The binder, a 76-residue miniprotein, covered a mostly helical surface and adjoining loops and strands on its target, an IS110 family transposase from Actinomycetes (possibly a single domain). All structures and outcomes were computed, not measured.

Target sequence: MSETAVTTQVVVLGVDTHQQTHHAAIAATDGRPLADREFPTTTAGYTQLWQWACGFGRVEDAAVESSASYGAGLTRMLTAEGVRVIEVNTPDLPRRYAHGKTDQ

Starting binder sequence: QSEQNRRALNLLKRLAEEDPDAFGEVILDEGIDRIFKNMRHDPEVRGDLKEFLEEMAKKYDGEVREKLERVVKEIN

Predicted starting complex, target first:
């Protein structure tokens, strides 16, 4: 197996948080969407989200909506994993640019 | 990579201790398959991964045990 294979890609994680679910998106650093998925707002869900994200590449930064409220549990875990969490307080803008304006 | 793989394995170990039912849910989710593939091809991590999953397979039954055993067989 090549030492420079999949694990050298840096990806960006974005999470839209709600009381019952978190919607996560993975993008390349140039903004190209790679995948997105929903997870429950539970310890199992946070772990599934993180493990899923790690499969796409190295996660250095995460943009998390409402990181101090609904996203607090996920934010604690990501911070413990060494991820720089950036609070997003305008959730429509990332979704507009990634999904609504340029590629659909 | 080895660092992220190591951290991901350590998180699974802590989850198994603190919330065994949640661990089972994580194991059955297909989203873990990619990181397991990365881990088993990482010489820094794969030995610890195999040992951990062998231990966990003894503690579960049903689908969780079956998946743990399948993943272990994939590790050299």
């Amino acid at each position: 197996m090549s030492e420079t294979a999949v694990t050298t890609q840096v990806v960006v994680l974005g999470v839209d948080t709600h009381q019952q679910t978190h919607h996560a998106a993975i993008a390349a650093t140039d903004g190209r969407p790679l995948a997105d998925r929903e997870f429950p707002t539970t310890t199992a869900g946070y772990t599934q989200l993180w493990q899923w994200a790690c499969g796409f590449g190295r996660v250095e930064d995460a943009a998390v909506e409402s990181s101090a409220s609904y996203g607090a549990g996920l934010t604690r875990m990501l911070t413990a994993e060494g991820v720089r969490v950036i609070e997003v307080n305008t959730p429509d803008l990332p979704r507009r640019y990634a999904h609504g304006k340029t590629d659909q | 990579q080895s660092e992220q793989n190591r951290r991901a394995l350590n998180l699974l170990k802590r989850l198994a201790e603190e919330d065994p039912d949640a661990f089972g849910e994580v194991i059955l989710d297909e989203g873990i398959d990619r990181i397991f593939k990365n881990m088993r091809h990482d010489p820094e991590v794969r030995g610890d991964l195999k040992e951990f999953l062998e231990e966990m397979a003894k503690k579960y039954d049903g689908e969780v045990r079956e998946k743990l055993e399948r993943v272990v067989k994939e590790i050299n």

Residues belong to the binder unless assigned to the target.

## Q1I+R34E

Q1, at the binder's tip, lay against target R58, and R34, in helix 3, against target G55 and F56. Predicted affinity fell far below that of the starting sequence, which remained the working design. No reliable binding arrangement emerged, leaving the cause open.

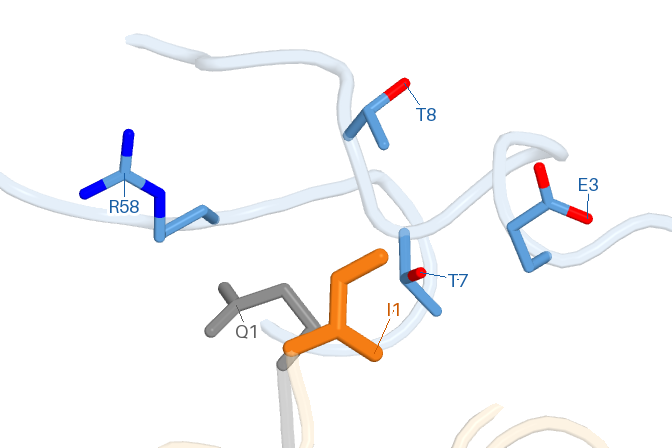
Q1I overlaid on the earlier pose near target T8 and R58, with the old side chain gray, the new orange and target residues blue. Throughout, dashed lines are the polar contacts of just the one model drawn; the text goes by what most predictions agree on, which may be fewer bonds.

## Q4E+L12I

In helix 1, Q4 touched target C54 and hydrogen-bonded to the target's G57 and V59 backbone, while L12 rested on target Q51. The prediction was a regression from the working design. E4 only grazed target R58, I12 made no steady contact, and A8 lost its backbone bond to target Q51. Glutamate lacks glutamine's hydrogen-bond donor, which may explain part of the loss.

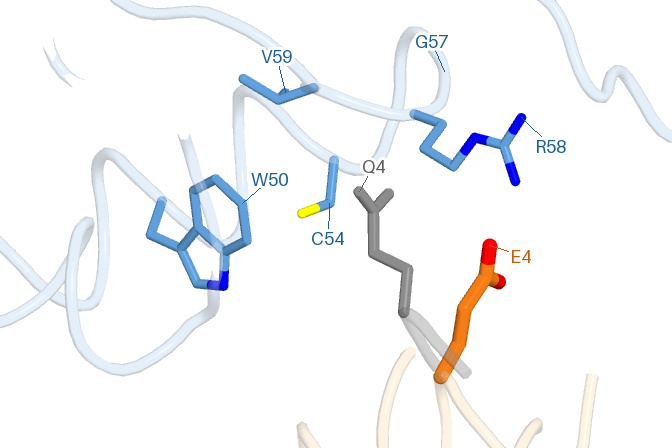
Q4E beside target C54, G57, R58 and V59.

## A22S+R34E

A22, in helix 2, met target A44, and R34 met target G55 and F56. The modelled grip was much looser, with no dependable placement. R34E had now featured in both steep declines, making an acid there suspect, though it was never tested alone.

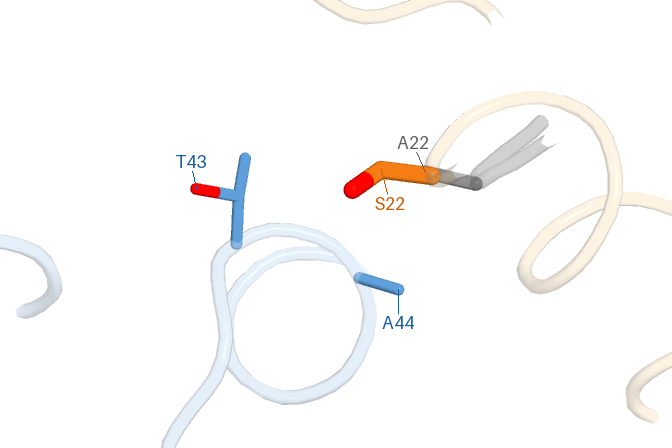
A22S beside target T43 and A44.

## Q1E+L12F

Q1 had contacted target R58, and L12 target Q51. This variant was expected to bind more weakly. E1 merely brushed target T8, forming no salt bridge with target R58. F12 still reached target Q51, but L11 left target M77, perhaps because the bulky ring shifted helix 1.

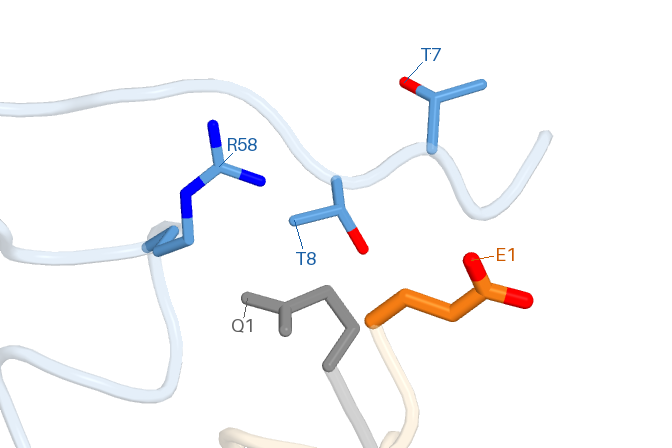
Q1E near target T7, T8 and R58.

## L12V+V26A

L12 sat on target Q51, and V26, in helix 2, on target A44, T47 and Q48. With these changes, the predicted hold loosened sharply, and no trustworthy complex resulted. Both shortened a hydrophobic side chain, plausibly leaving gaps against the target helix.

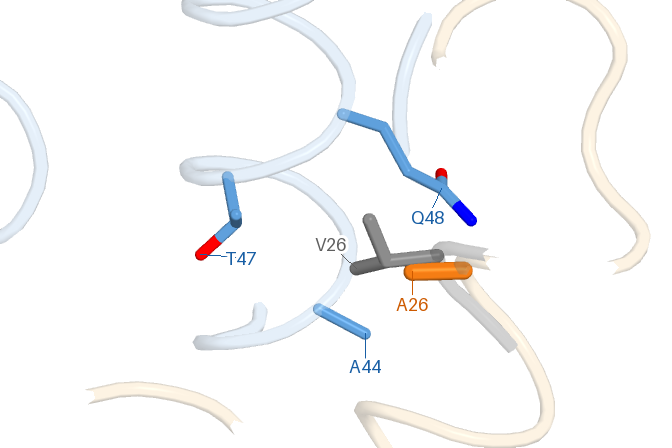
V26A overlaid on the earlier pose at target A44, T47 and Q48.

## E25S+I35V

E25, in helix 2, touched target A44 and made a backbone hydrogen bond to target Q48; I35, in helix 3, leaned on target Q51 and C54. Computed affinity sank far below the working design's. No convincing pose remained, though both new residues form helices less readily, which may have contributed.

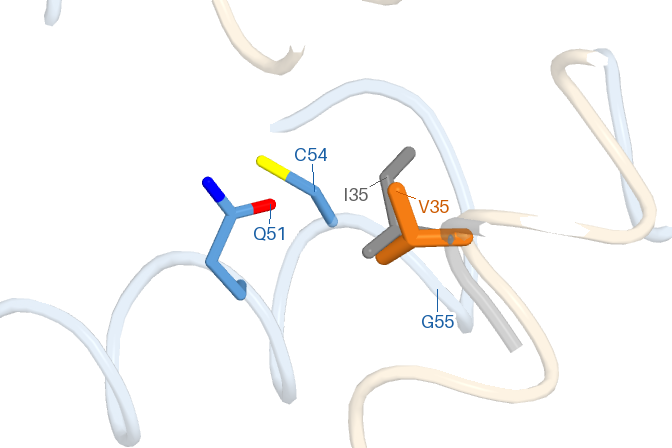
I35V beside target Q51, C54 and G55.

## E25N+D29G

E25 contacted target A44 and Q48, while loop residue D29 formed a salt bridge with target R37 and touched target Q48. The calculation showed a large regression and no settled placement. Glycine cannot form that bridge, a likely cost that could not be separated from E25N.

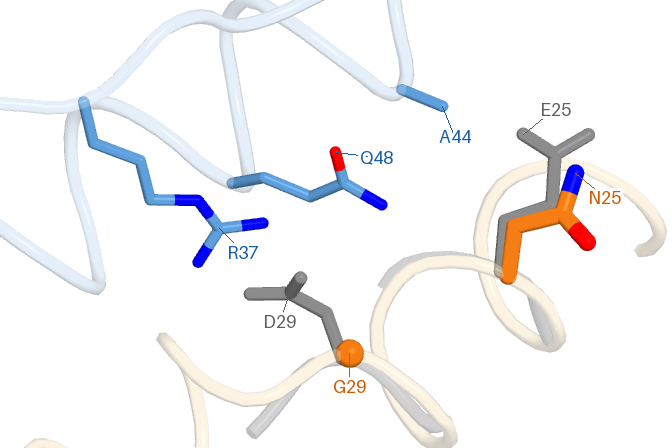
E25N+D29G overlaid on the earlier pose near target R37, A44 and Q48.

## Q4R+E25Q

Q4 bonded to the target's G57 and V59 backbone, and E25 to target Q48. The predicted grip was far looser, and the binder's position uncertain. Arginine may have been unable to reproduce the compact donor and acceptor pairing of glutamine at position 4.

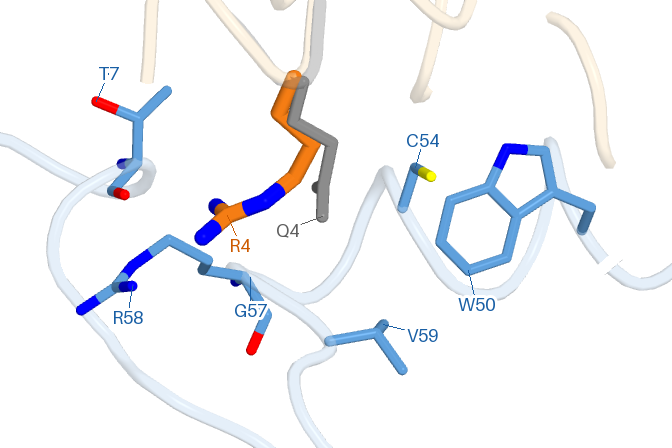
Q4R overlaid on the earlier pose near target C54, G57 and V59.

## Q1Y+E25Q

Q1 rested on target R58, and E25 on target A44. Much weaker binding was expected of this variant. Without a credible pose, contacts could not show whether the added ring or the lost charge mattered. The starting sequence remained the working design.

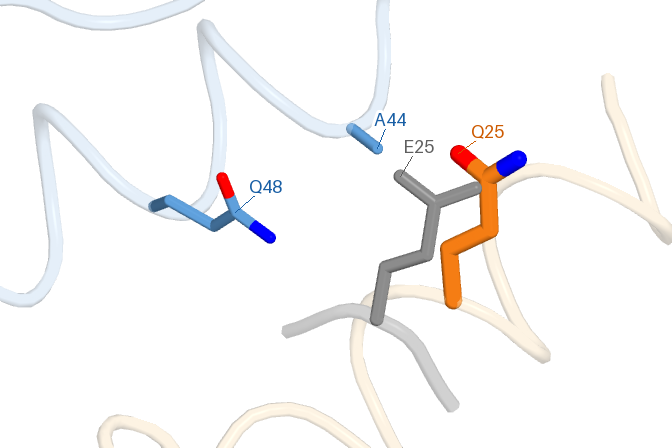
E25Q beside target A44 and Q48.

## I35A+N38F

In helix 3, I35 pressed on target Q51 and C54, while N38 only skimmed target C54 and G55. With this pair, the modelled hold tightened, and the variant became the working design. A35 made only light contact, but F38 spread across target V6, T7, C54, G55 and G57. Q4 also gained target W50, and I32 target Q51. The ring probably suited the backbone exposed at the target's glycines, and the smaller alanine may have let the helix settle closer.

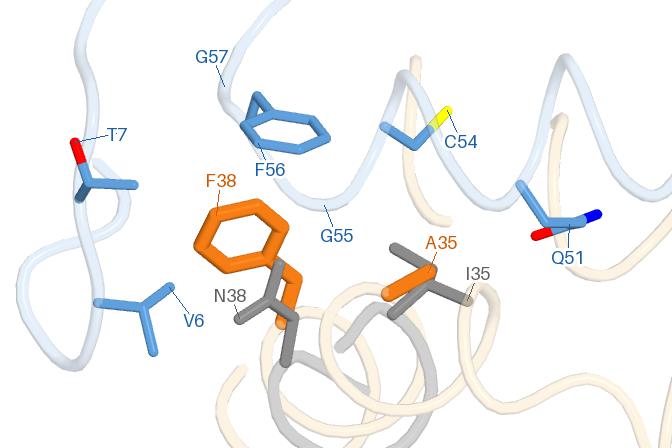
I35A+N38F near target V6, T7, Q51, C54, G55 and G57.

## Q4I+F38T

Q4 lay against target W50, C54 and R58 and kept its bonds to the target backbone; F38 covered the patch around target G55. Predicted affinity dropped steeply, and no reliable complex formed. Isoleucine has no hydrogen-bonding side chain and threonine covers little surface, so both sites probably suffered.

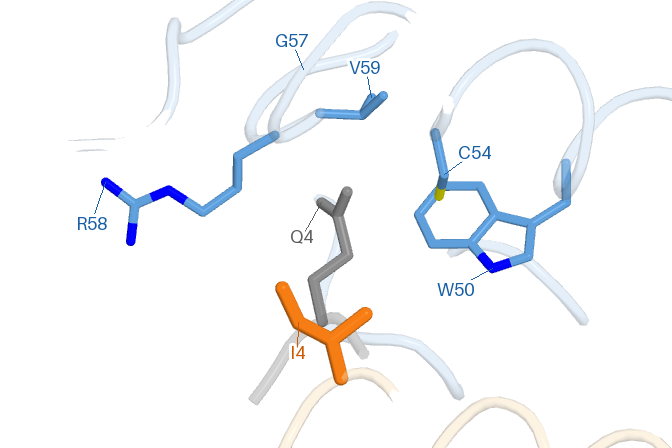
Q4I beside target W50, C54, G57 and V59.

## E25Q+H41E

E25 contacted target A44 and Q48, whereas H41, in helix 3, had no steady partner on the target. Predicted binding was essentially unchanged, and the working design was kept. Q25 preserved the contacts, and E41 added none. The charge at position 25 thus seemed dispensable here, casting suspicion on Q4R and Q1Y in the earlier pairs, although their background differed.

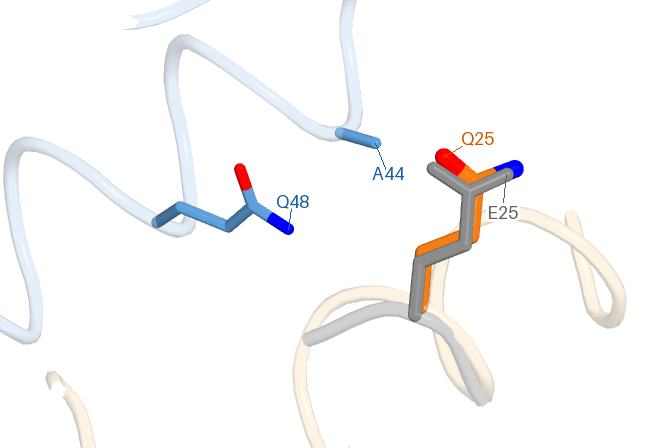
E25Q beside target A44 and Q48.

## A8V+E25A

A8, in helix 1, made a backbone hydrogen bond to target Q51, as E25 did to target Q48. The computed grip was far looser. V8 touched target C54 but lost its bond, A25 scarcely reached target Q48, and V26 left target A44 and Q48. Branched valine may have crowded a close approach while alanine gave up packing.

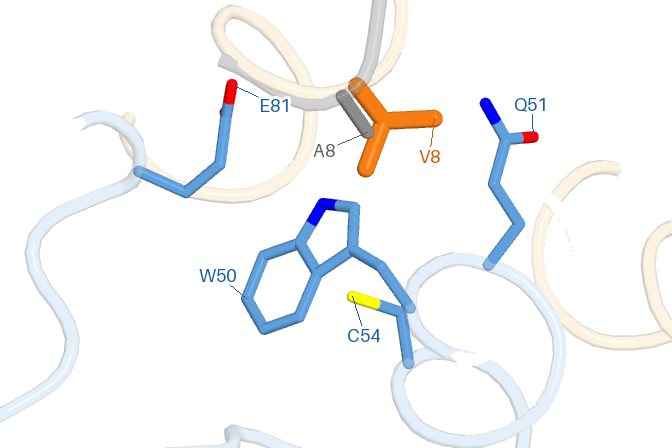
A8V among target W50, Q51, C54 and E81.

## L11N+R34G

L11, in helix 1, contacted target T47, W50, M77 and E81, and R34 touched target G55. This variant was expected to bind more tightly and became the working design. N11 still lay against target W50 and hydrogen-bonded to target Q51 and E81. G34 barely met the target, and R7 switched its bond from the backbone of target E81 to that of target A80. An amide plausibly suited this partly polar site better than leucine, although R34G may have contributed.

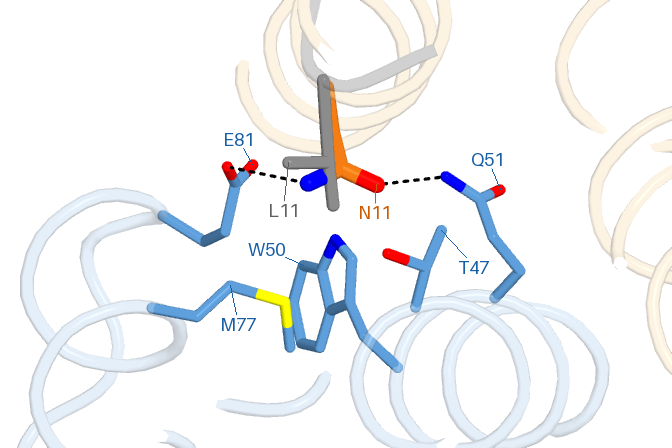
L11N among target T47, W50, Q51, M77 and E81.

## A8G+D29S

A8 bonded to target Q51, and D29 paired with target R37. With these changes, the predicted hold loosened greatly, leaving no dependable pose. Glycine may have destabilized helix 1, and serine removed the charge needed for the salt bridge.

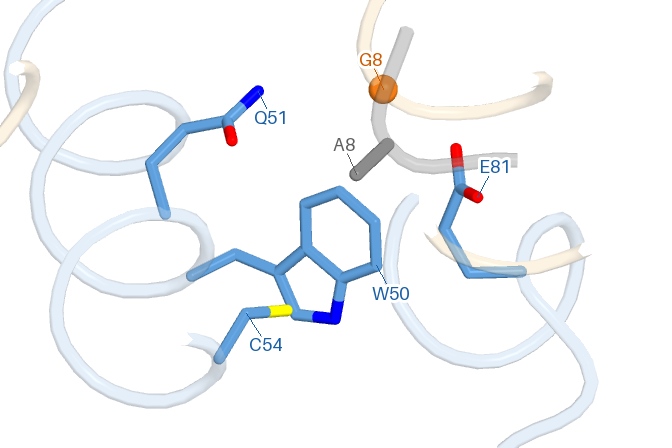
A8G near target W50, Q51 and C54.

## R7S+A8Q

R7, in helix 1, bonded to the target's A80 backbone and rested on target E81; A8 bonded to target Q51. Computed affinity fell below the working design's. Q8 kept the backbone bond, added another to target Q51 and touched target C54, but S7 hardly reached target E81. Losing arginine's length and charge may have outweighed those gains.

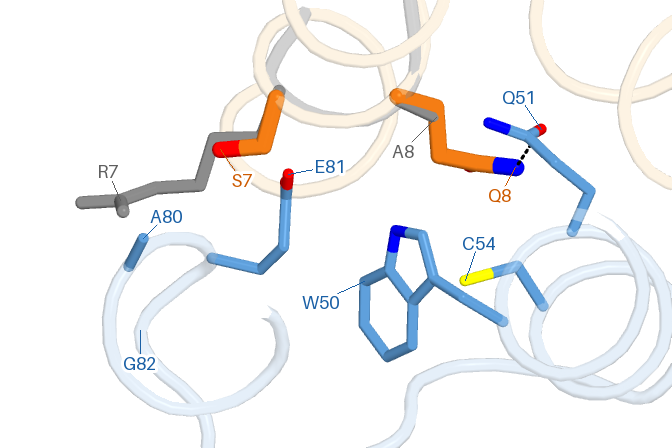
R7S+A8Q near target Q51, C54, A80 and E81.

## R7S+G31I

R7 engaged target A80 and E81, while G31, in helix 3, lay lightly against target R37, Q51 and W52. The prediction was a large regression. S7 hydrogen-bonded to target E81, and I31 pressed on target R37, Q48 and W52. However, E25 lost target A44 and Q48, and D29 left target Q48, suggesting that the added bulk displaced helix 2.

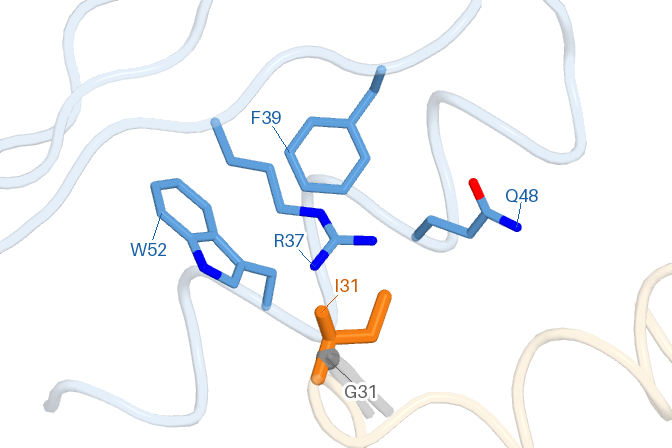
G31I among target R37, F39, Q48 and W52.

## L12T+I32F

L12 and the helix 3 residue I32 both rested on target Q51. The modelled grip was looser. T12 hydrogen-bonded to target Q51 and F32 still touched it, while A35 and K37 gained bonds to the target backbone. Yet A8 and N11 lost their bonds to target Q51, and R14 its salt bridge with target E81. The new bonds apparently did not compensate for the disrupted network.

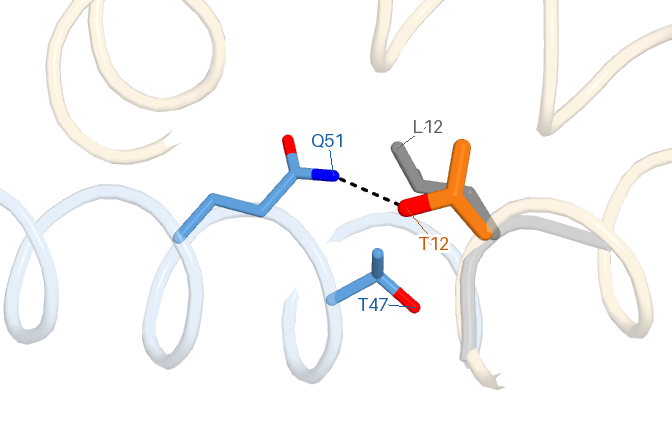
L12T beside target T47 and Q51.

## R14E+I32H

R14, in helix 1, formed a salt bridge with target E81, and I32 contacted target Q51. Far weaker binding was expected. H32 kept its contact, but E14 placed a negative charge near target E81, and N11 lost its bonds to target Q51 and E81. Charge repulsion was the likeliest cause, though it was not isolated.

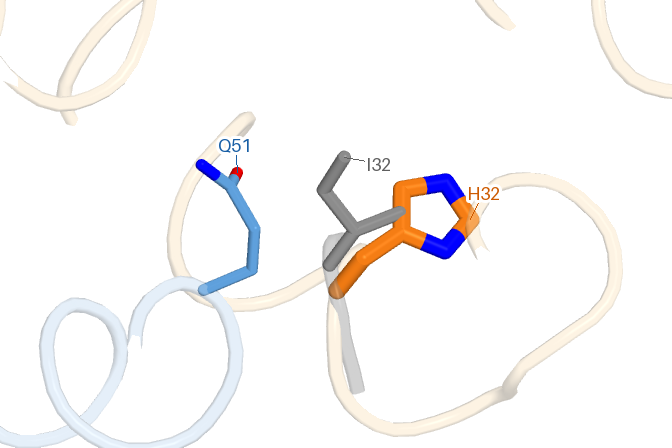
I32H beside target Q51.

## The final design and the target's preferences

The best design carried I35A+N38F and L11N+R34G. It was predicted to bind far better than the start, with a confidently modelled interface.

Final binder sequence: QSEQNRRALNNLKRLAEEDPDAFGEVILDEGIDGAFKFMRHDPEVRGDLKEFLEEMAKKYDGEVREKLERVVKEIN

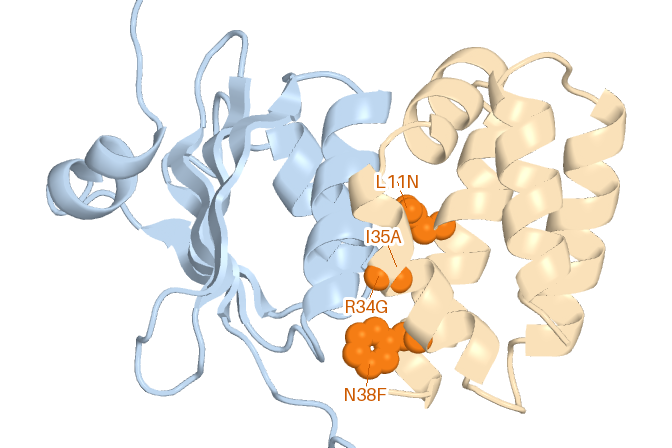
The final complex, with the target pale blue, the binder pale orange and changed side chains as orange spheres.

Because changes came in pairs, individual preferences remained inferences. The predictions favored a network around target Q51, with alanine at binder position 8, asparagine at 11, and leucine at 12 and isoleucine at 32 for packing. They favored glutamine at 4 for the target's G57 and V59 backbone, and an aromatic ring at 38 over target G55 and G57, alongside a small residue at 35.

Preferred charges were complementary, with R7 and R14 near target E81 and D29 against target R37. Hydrophobic L15, A22 and V26 covered the target's A44 and T47 patch, and position 25 accepted glutamate or glutamine. The predictions argued against acids at 4, 14 and possibly 34, bulk at 31, shorter side chains at 7, 26 and 29, and new contacts gained at the expense of the bonds to target Q48, Q51 and E81.